# Shaping a minibinder for a bacterial phosphopantetheine-binding protein

Our target is a bacterial phosphopantetheine-binding protein: MTADDIRQVVLRILGAIAPEADLAGLDPQANLRETLDLDSMDFLNFVIGLHRETGVDVPEADYAKLSTLAGTIDYLAGRGSAAKGGAR

Our starting binder is: SAIIRLRELLSTLQEFAKNPEIDREKTEKLISKTKLILNKVEKDPSITDEEILNFVSYMTGKLMYQNREYFLRQYGIRFTREDFKKSSHNQ

This is the structural model for those sequences.
Amino acid sequence: MTADDIRQVVLRILGAIAPEADLAGLDPQANLRETLDLDSMDFLNFVIGLHRETGVDVPEADYAKLSTLAGTIDYLAGRGSAAKGGAR
Amino acid sequence: SAIIRLRELLSTLQEFAKNPEIDREKTEKLISKTKLILNKVEKDPSITDEEILNFVSYMTGKLMYQNREYFLRQYGIRFTREDFKKSSHNQ
């Protein structure tokens, strides 16, 4: 998956968790939980959604790395399938 | 219809917020988010019935899990973390 593919997946998951929010101008460096007013149950659902869509299982020790949109994309890019359809 | 279900959710949450055995602070947050989505639905005709019903299911699951000891005591309902995951249909 490309970084843009990952970004689109993450935004879709966030849109389902916080449908009341406007994601169009989301600052990729802003804190997601504060910006979208997510509680711990929302964040759990976020991690579950990331696993479902990307196959990446995020351990609790790494949750802090998912603080921003940019951080989440970087985390998934480092642990998921490479763009170009990498080796099997 | 989906919008009727959303209004029923708001009414239900407001009634639970009056109950001293319910976590009022967390329930008031659910109320606030439900009011925001009601306003958004009025302004954005692209929001689908499925999205509304998924939100209703999600908020209901949050209410029940946040107050699971109350629901177990009052109704004999054991609402687990796995049950909450099922109510989160964006999976």

Every structure and binding outcome here comes from prediction, and nothing has been measured.

## Lys62 to Leu

We begin with the binder's Lys62 to Leu, which is expected to reduce affinity sharply. From helix 3, the lysine forms salt bridges with target Asp39 and Asp42 and rests against Met41. Leucine offers those acids no polar partner, which may be why no reliable pose emerges.

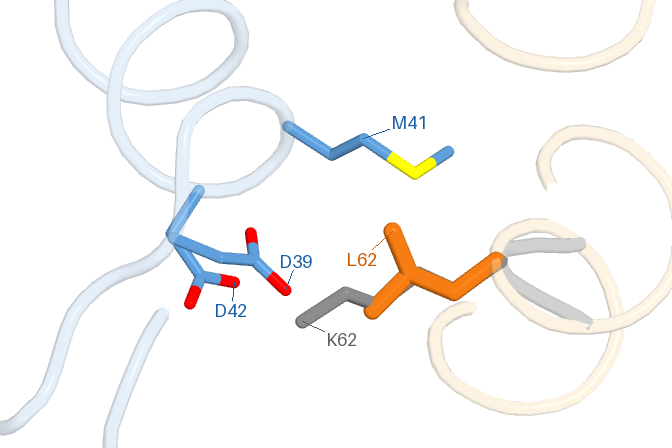
Lys62 to Leu is overlaid on the earlier pose, with the old side chain gray, the new one orange, and target Asp39, Met41 and Asp42 blue. The close-ups each come from a single predicted structure, whose polar contacts are dashed; the description keeps to bonds found in a majority of the models.

## Lys62 to Glu and Tyr65 to Ser

Pairing Lys62 to Glu with Tyr65 to Ser is expected to reduce affinity greatly, and leaves the pose uncertain. Glutamate probably repels the target's aspartates, while serine lacks the ring that lies against target Met41. We cannot separate the two effects.

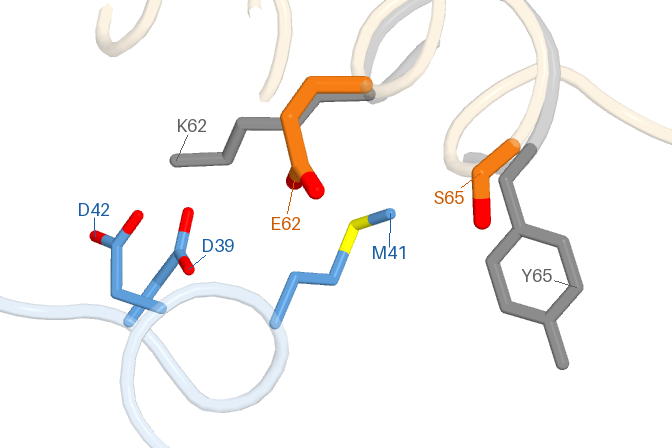
Lys62 to Glu and Tyr65 to Ser are overlaid on the earlier pose beside target Asp39, Met41 and Asp42.

## Ile37 to Glu and Asn90 to Gln

Next, Ile37 to Glu with Asn90 to Gln is expected to reduce affinity. In the current lead, Ile37 on helix 2 touches target Pro19 and Glu20, and loop residue Asn90 meets target Ala16. Another acid near Glu20 could be unfavorable, but we have no dependable pose to check.

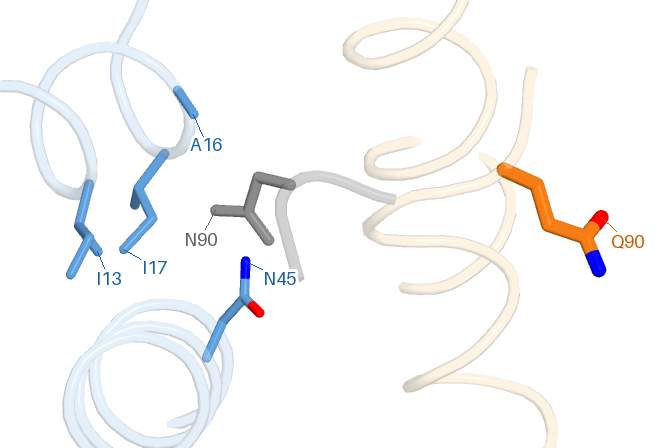
Asn90 to Gln is overlaid on the earlier pose with target Ile13, Ala16, Ile17 and Asn45.

## Leu36 to Phe and Lys40 to Gln

A large reduction in affinity is expected from Leu36 to Phe with Lys40 to Gln. Both original residues meet a target loop: Leu36 leans on Glu20, and Lys40 hydrogen-bonds to the Pro19 backbone. Extra bulk or shorter reach might disturb that fit, though the variant cannot be placed reliably.

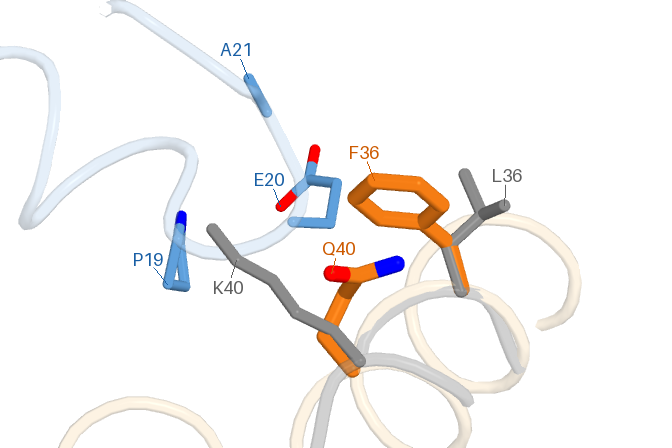
Leu36 to Phe and Lys40 to Gln are overlaid on the earlier pose near target Pro19, Glu20 and Ala21.

## Lys62 to Tyr

Lys62 to Tyr is expected to leave affinity about the same, so the current lead stays. Tyrosine hydrogen-bonds to target Asp39 and still touches Met41. The pose shifts: binder Lys26 pairs with Asp39, and binder Lys29 leaves target Asp37 for Asp39 and Asp42. These lysines may compensate for the missing charge.

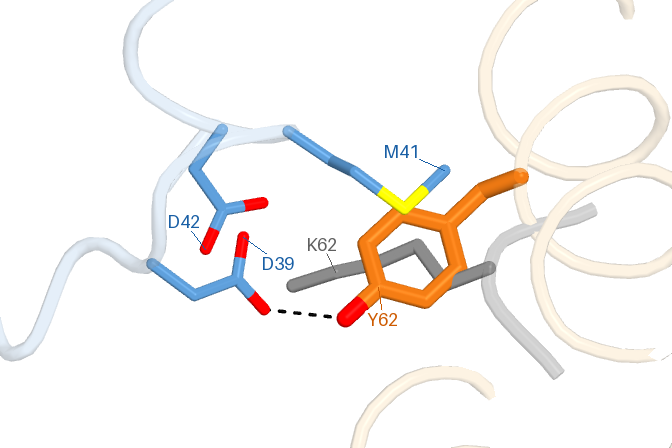
Lys62 to Tyr appears with target Asp39, Met41 and Asp42.

## Lys62 to Gln and Phe84 to His

Combine Lys62 to Gln with Phe84 to His, and the variant is expected to reduce affinity substantially. Glutamine cannot form the salt bridges, and histidine is more polar than the phenylalanine lying against target Met41 and Leu44. Either could matter; the pose is unresolved.

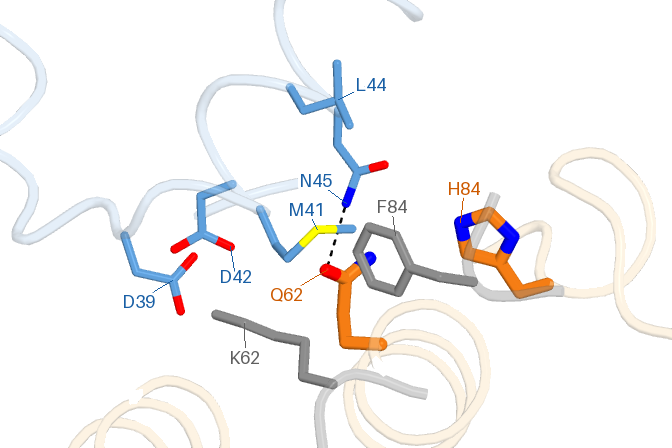
Lys62 to Gln and Phe84 to His appear with target Asp39, Met41, Asp42, Leu44 and Asn45.

## Lys29 to Ala and Asn90 to Asp

Lys29 to Ala with Asn90 to Asp is expected to reduce affinity steeply, and gives no trustworthy pose. Alanine cannot keep the salt bridge to target Asp37, while aspartate adds charge beside the target's nonpolar Ala16. Both are plausible costs.

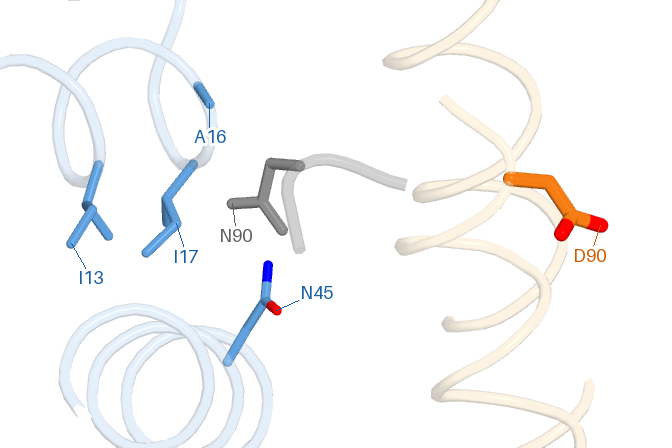
Asn90 to Asp is overlaid on the earlier pose with target Ile13, Ala16, Ile17 and Asn45.

## Ile37 to Tyr

Now take Ile37 to Tyr, which is expected to enhance affinity greatly and becomes the current lead. Its target partners remain Pro19 and Glu20, but aromatic rings often sit well against proline, a likely advantage here. Elsewhere, binder Tyr58 gains a hydrogen bond to target Asn45, which binder Phe84 also touches, while binder Lys33 loses its bond to the target's Leu36 backbone.

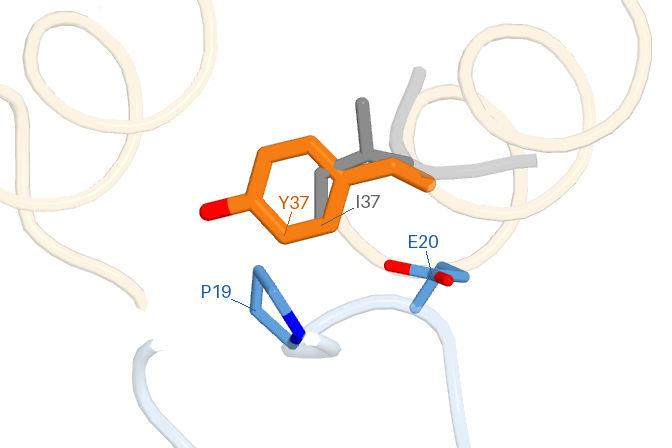
Ile37 to Tyr is shown beside target Pro19 and Glu20.

## Ser32 to Arg and Lys85 to Leu

Together, Ser32 to Arg and Lys85 to Leu are expected to enhance affinity, and we carry both forward. Arginine forms a salt bridge with target Asp37, where serine has no lasting contact. On helix 4, leucine keeps the contact with target Ile48 and adds Leu44, plausibly suiting that hydrophobic surface. Neither replacement can claim the credit alone.

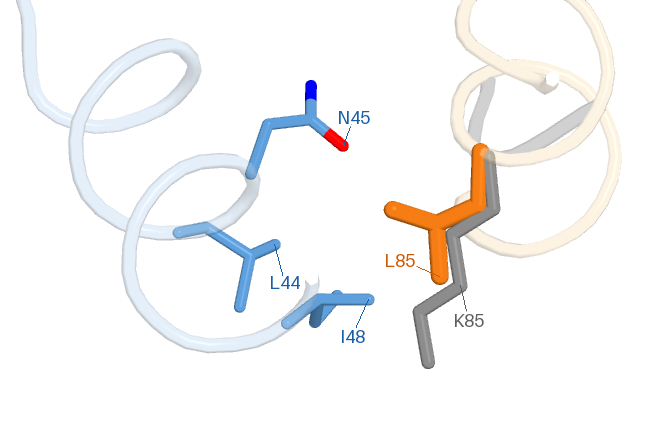
Lys85 to Leu is shown with target Leu44, Asn45 and Ile48.

## Lys33 to Met and Phe84 to Tyr

The variant carrying Lys33 to Met and Phe84 to Tyr is expected to reduce affinity sharply. Methionine still touches target Glu20 but gives up salt bridges to Glu20 and Asp42 and a hydrogen bond to the Asp37 backbone. Tyrosine retains the contact with target Met41. That points toward the lost charge, without isolating it.

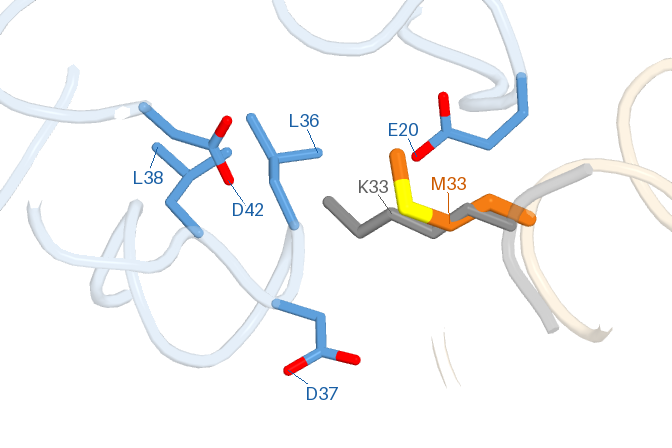
Lys33 to Met appears among target Glu20, Leu36, Asp37, Leu38 and Asp42.

## Lys33 to Arg and Arg81 to Gly

With Lys33 to Arg and Arg81 to Gly, affinity is expected to hold steady, and neither is kept. Arg33 preserves the salt bridges to target Glu20 and Asp42, while the backbone hydrogen bond moves from target Asp37 to Ile17. Arg81 only grazes target Leu44, so glycine probably forfeits little.

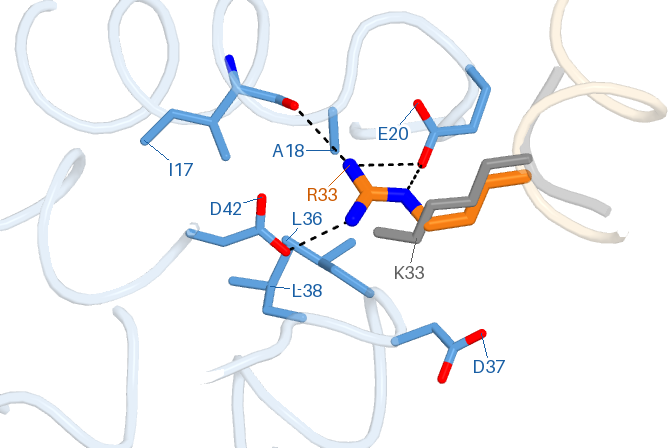
Lys33 to Arg appears with target residues including Ile17, Glu20, Asp37 and Asp42.

## Lys62 to Trp and Ser88 to Gly

Lys62 to Trp with Ser88 to Gly is expected to reduce affinity greatly, with no convincing pose. Bulky, neutral tryptophan cannot reproduce the lysine's salt bridges. Glycine removes the hydroxyl of a serine that hydrogen-bonds to target Asn45, and may also loosen helix 4.

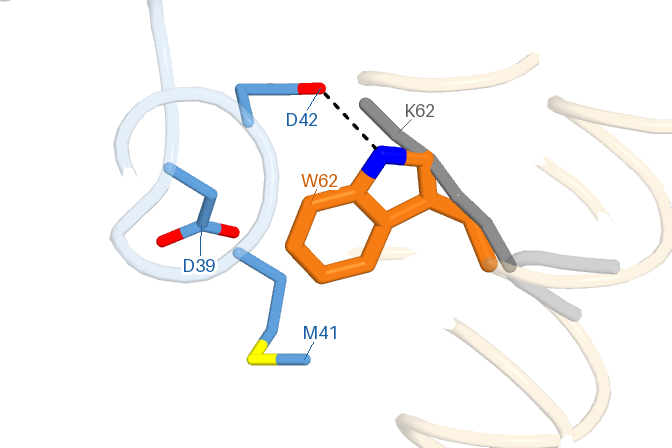
Lys62 to Trp is drawn beside target Asp39, Met41 and Asp42.

## Tyr58 to His

On helix 3, Tyr58 to His is expected to reduce affinity. Tyrosine rests on target Ile17 and hydrogen-bonds to Asp42 and Asn45. Histidine only brushes these residues, which suggests that it is too short.

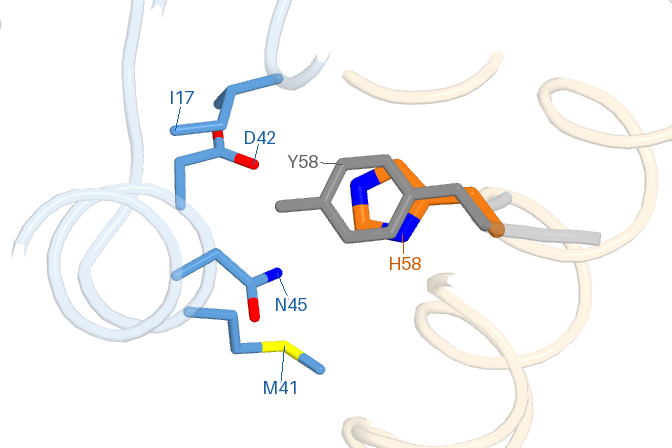
Tyr58 to His is drawn with target Ile17, Met41, Asp42 and Asn45.

## Lys62 to Tyr in the current lead

This time, Lys62 to Tyr is expected to reduce affinity sharply. Tyrosine again hydrogen-bonds to target Asp39, and binder Lys26 and Lys29 rearrange as before. But now binder Lys33 loses target Asp42, and binder Tyr58 loses target Ile17. Those losses may explain why the same replacement fares differently in this background.

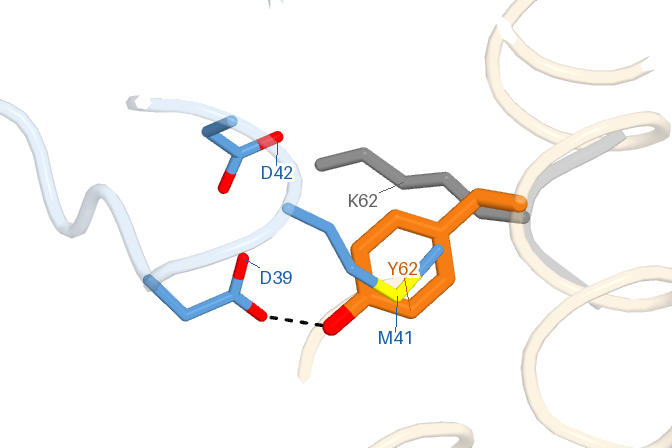
Lys62 to Tyr is shown near target Asp39, Met41 and Asp42.

## Tyr37 to Phe

Little change in affinity is expected from Tyr37 to Phe, so tyrosine stays. Both rings lie against target Pro19 and Glu20. We can infer that the ring matters more than its hydroxyl.

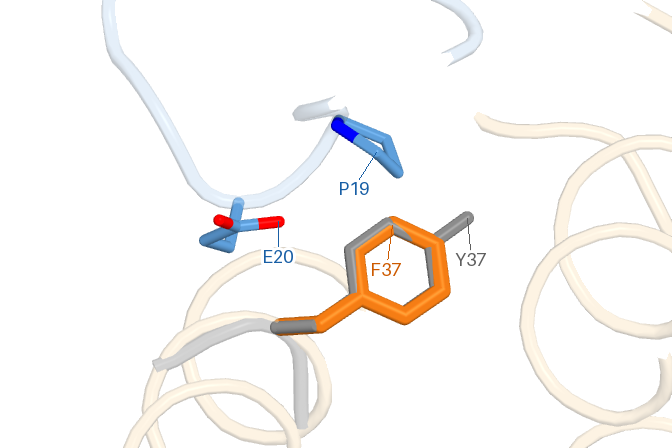
Tyr37 to Phe appears beside target Pro19 and Glu20.

## Arg81 to Leu

Arg81 to Leu is expected to enhance affinity, and it joins the current lead. Where arginine scarcely reaches target Leu44, leucine settles against it. A nonpolar side chain seems to exploit a surface that arginine and glycine leave largely unused.

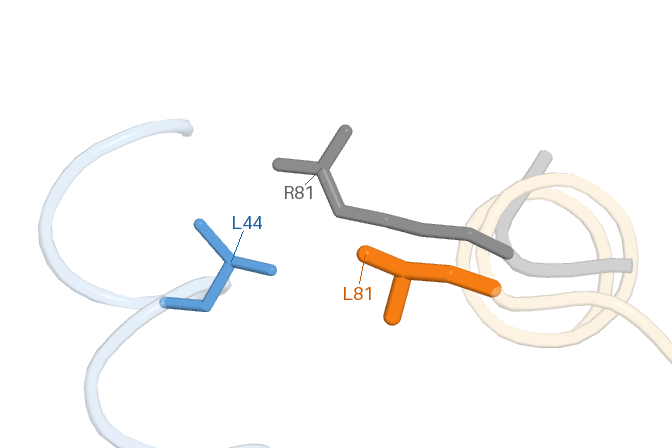
Arg81 to Leu is shown with target Leu44.

## Tyr65 to Ser

On its own, Tyr65 to Ser is expected to reduce affinity greatly. Serine loses the contact with target Met41, as does binder Gln66. Binder Leu81 also parts from target Leu44, and binder Lys33 from target Asp42. The ring apparently helps seat the wider interface.

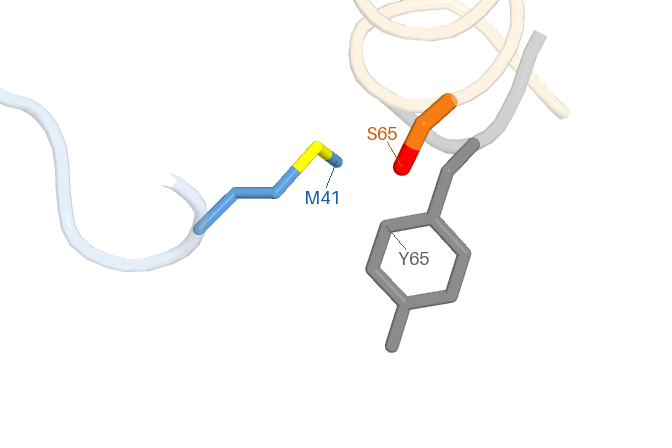
Tyr65 to Ser is drawn with target Met41.

## Phe84 to His

The replacement Phe84 to His is expected to reduce affinity. Histidine still touches target Met41, so the contacts alone do not explain this. A more polar ring may simply suit methionine less well.

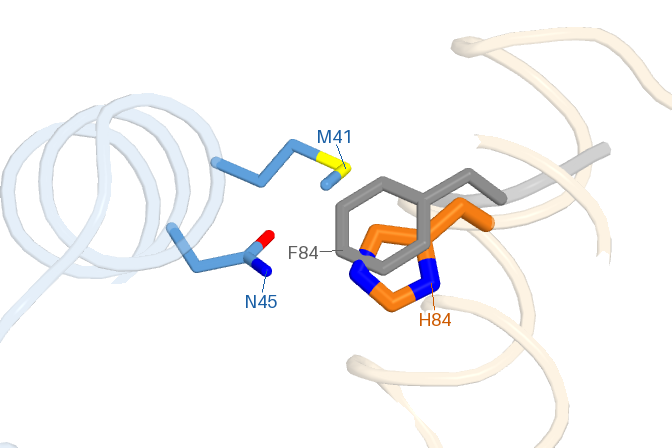
Phe84 to His appears with target Met41 and Asn45.

## What this target wants from a binder

Our best design carries Ser32 to Arg, Ile37 to Tyr, Arg81 to Leu and Lys85 to Leu, which together are expected to enhance affinity greatly over the start.

Its sequence is: SAIIRLRELLSTLQEFAKNPEIDREKTEKLIRKTKLYLNKVEKDPSITDEEILNFVSYMTGKLMYQNREYFLRQYGIRFTLEDFLKSSHNQ

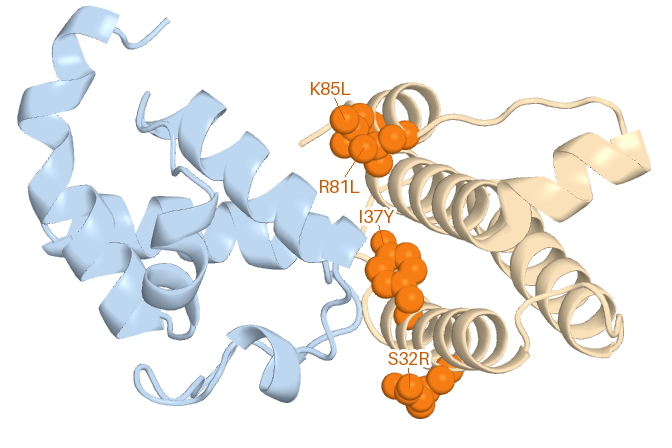
The final complex has the target in pale blue and the binder in pale orange, with side chains that differ from the start as orange spheres.

The predictions favor positive charge facing the target's acids: binder Lys29 at Asp37, lysine or arginine at binder position 33 for Glu20 and Asp42, and binder Lys62 at Asp39 and Asp42. The role of binder Arg32 is less certain, since its salt bridge is not among the final model's contacts.

They also favor an aromatic ring at binder position 37 against target Pro19, and the long reach of binder Tyr58 toward target Asp42 and Asn45. Along the target's Met41, Leu44 and Ile48, they prefer hydrophobic cover from binder Tyr65, Leu81, Phe84 and Leu85.

Finally, they argue against removing those positive charges, shortening either tyrosine at 58 or 65, or putting histidine at 84. An acid at 37 is suspect too, though we see it only alongside another replacement.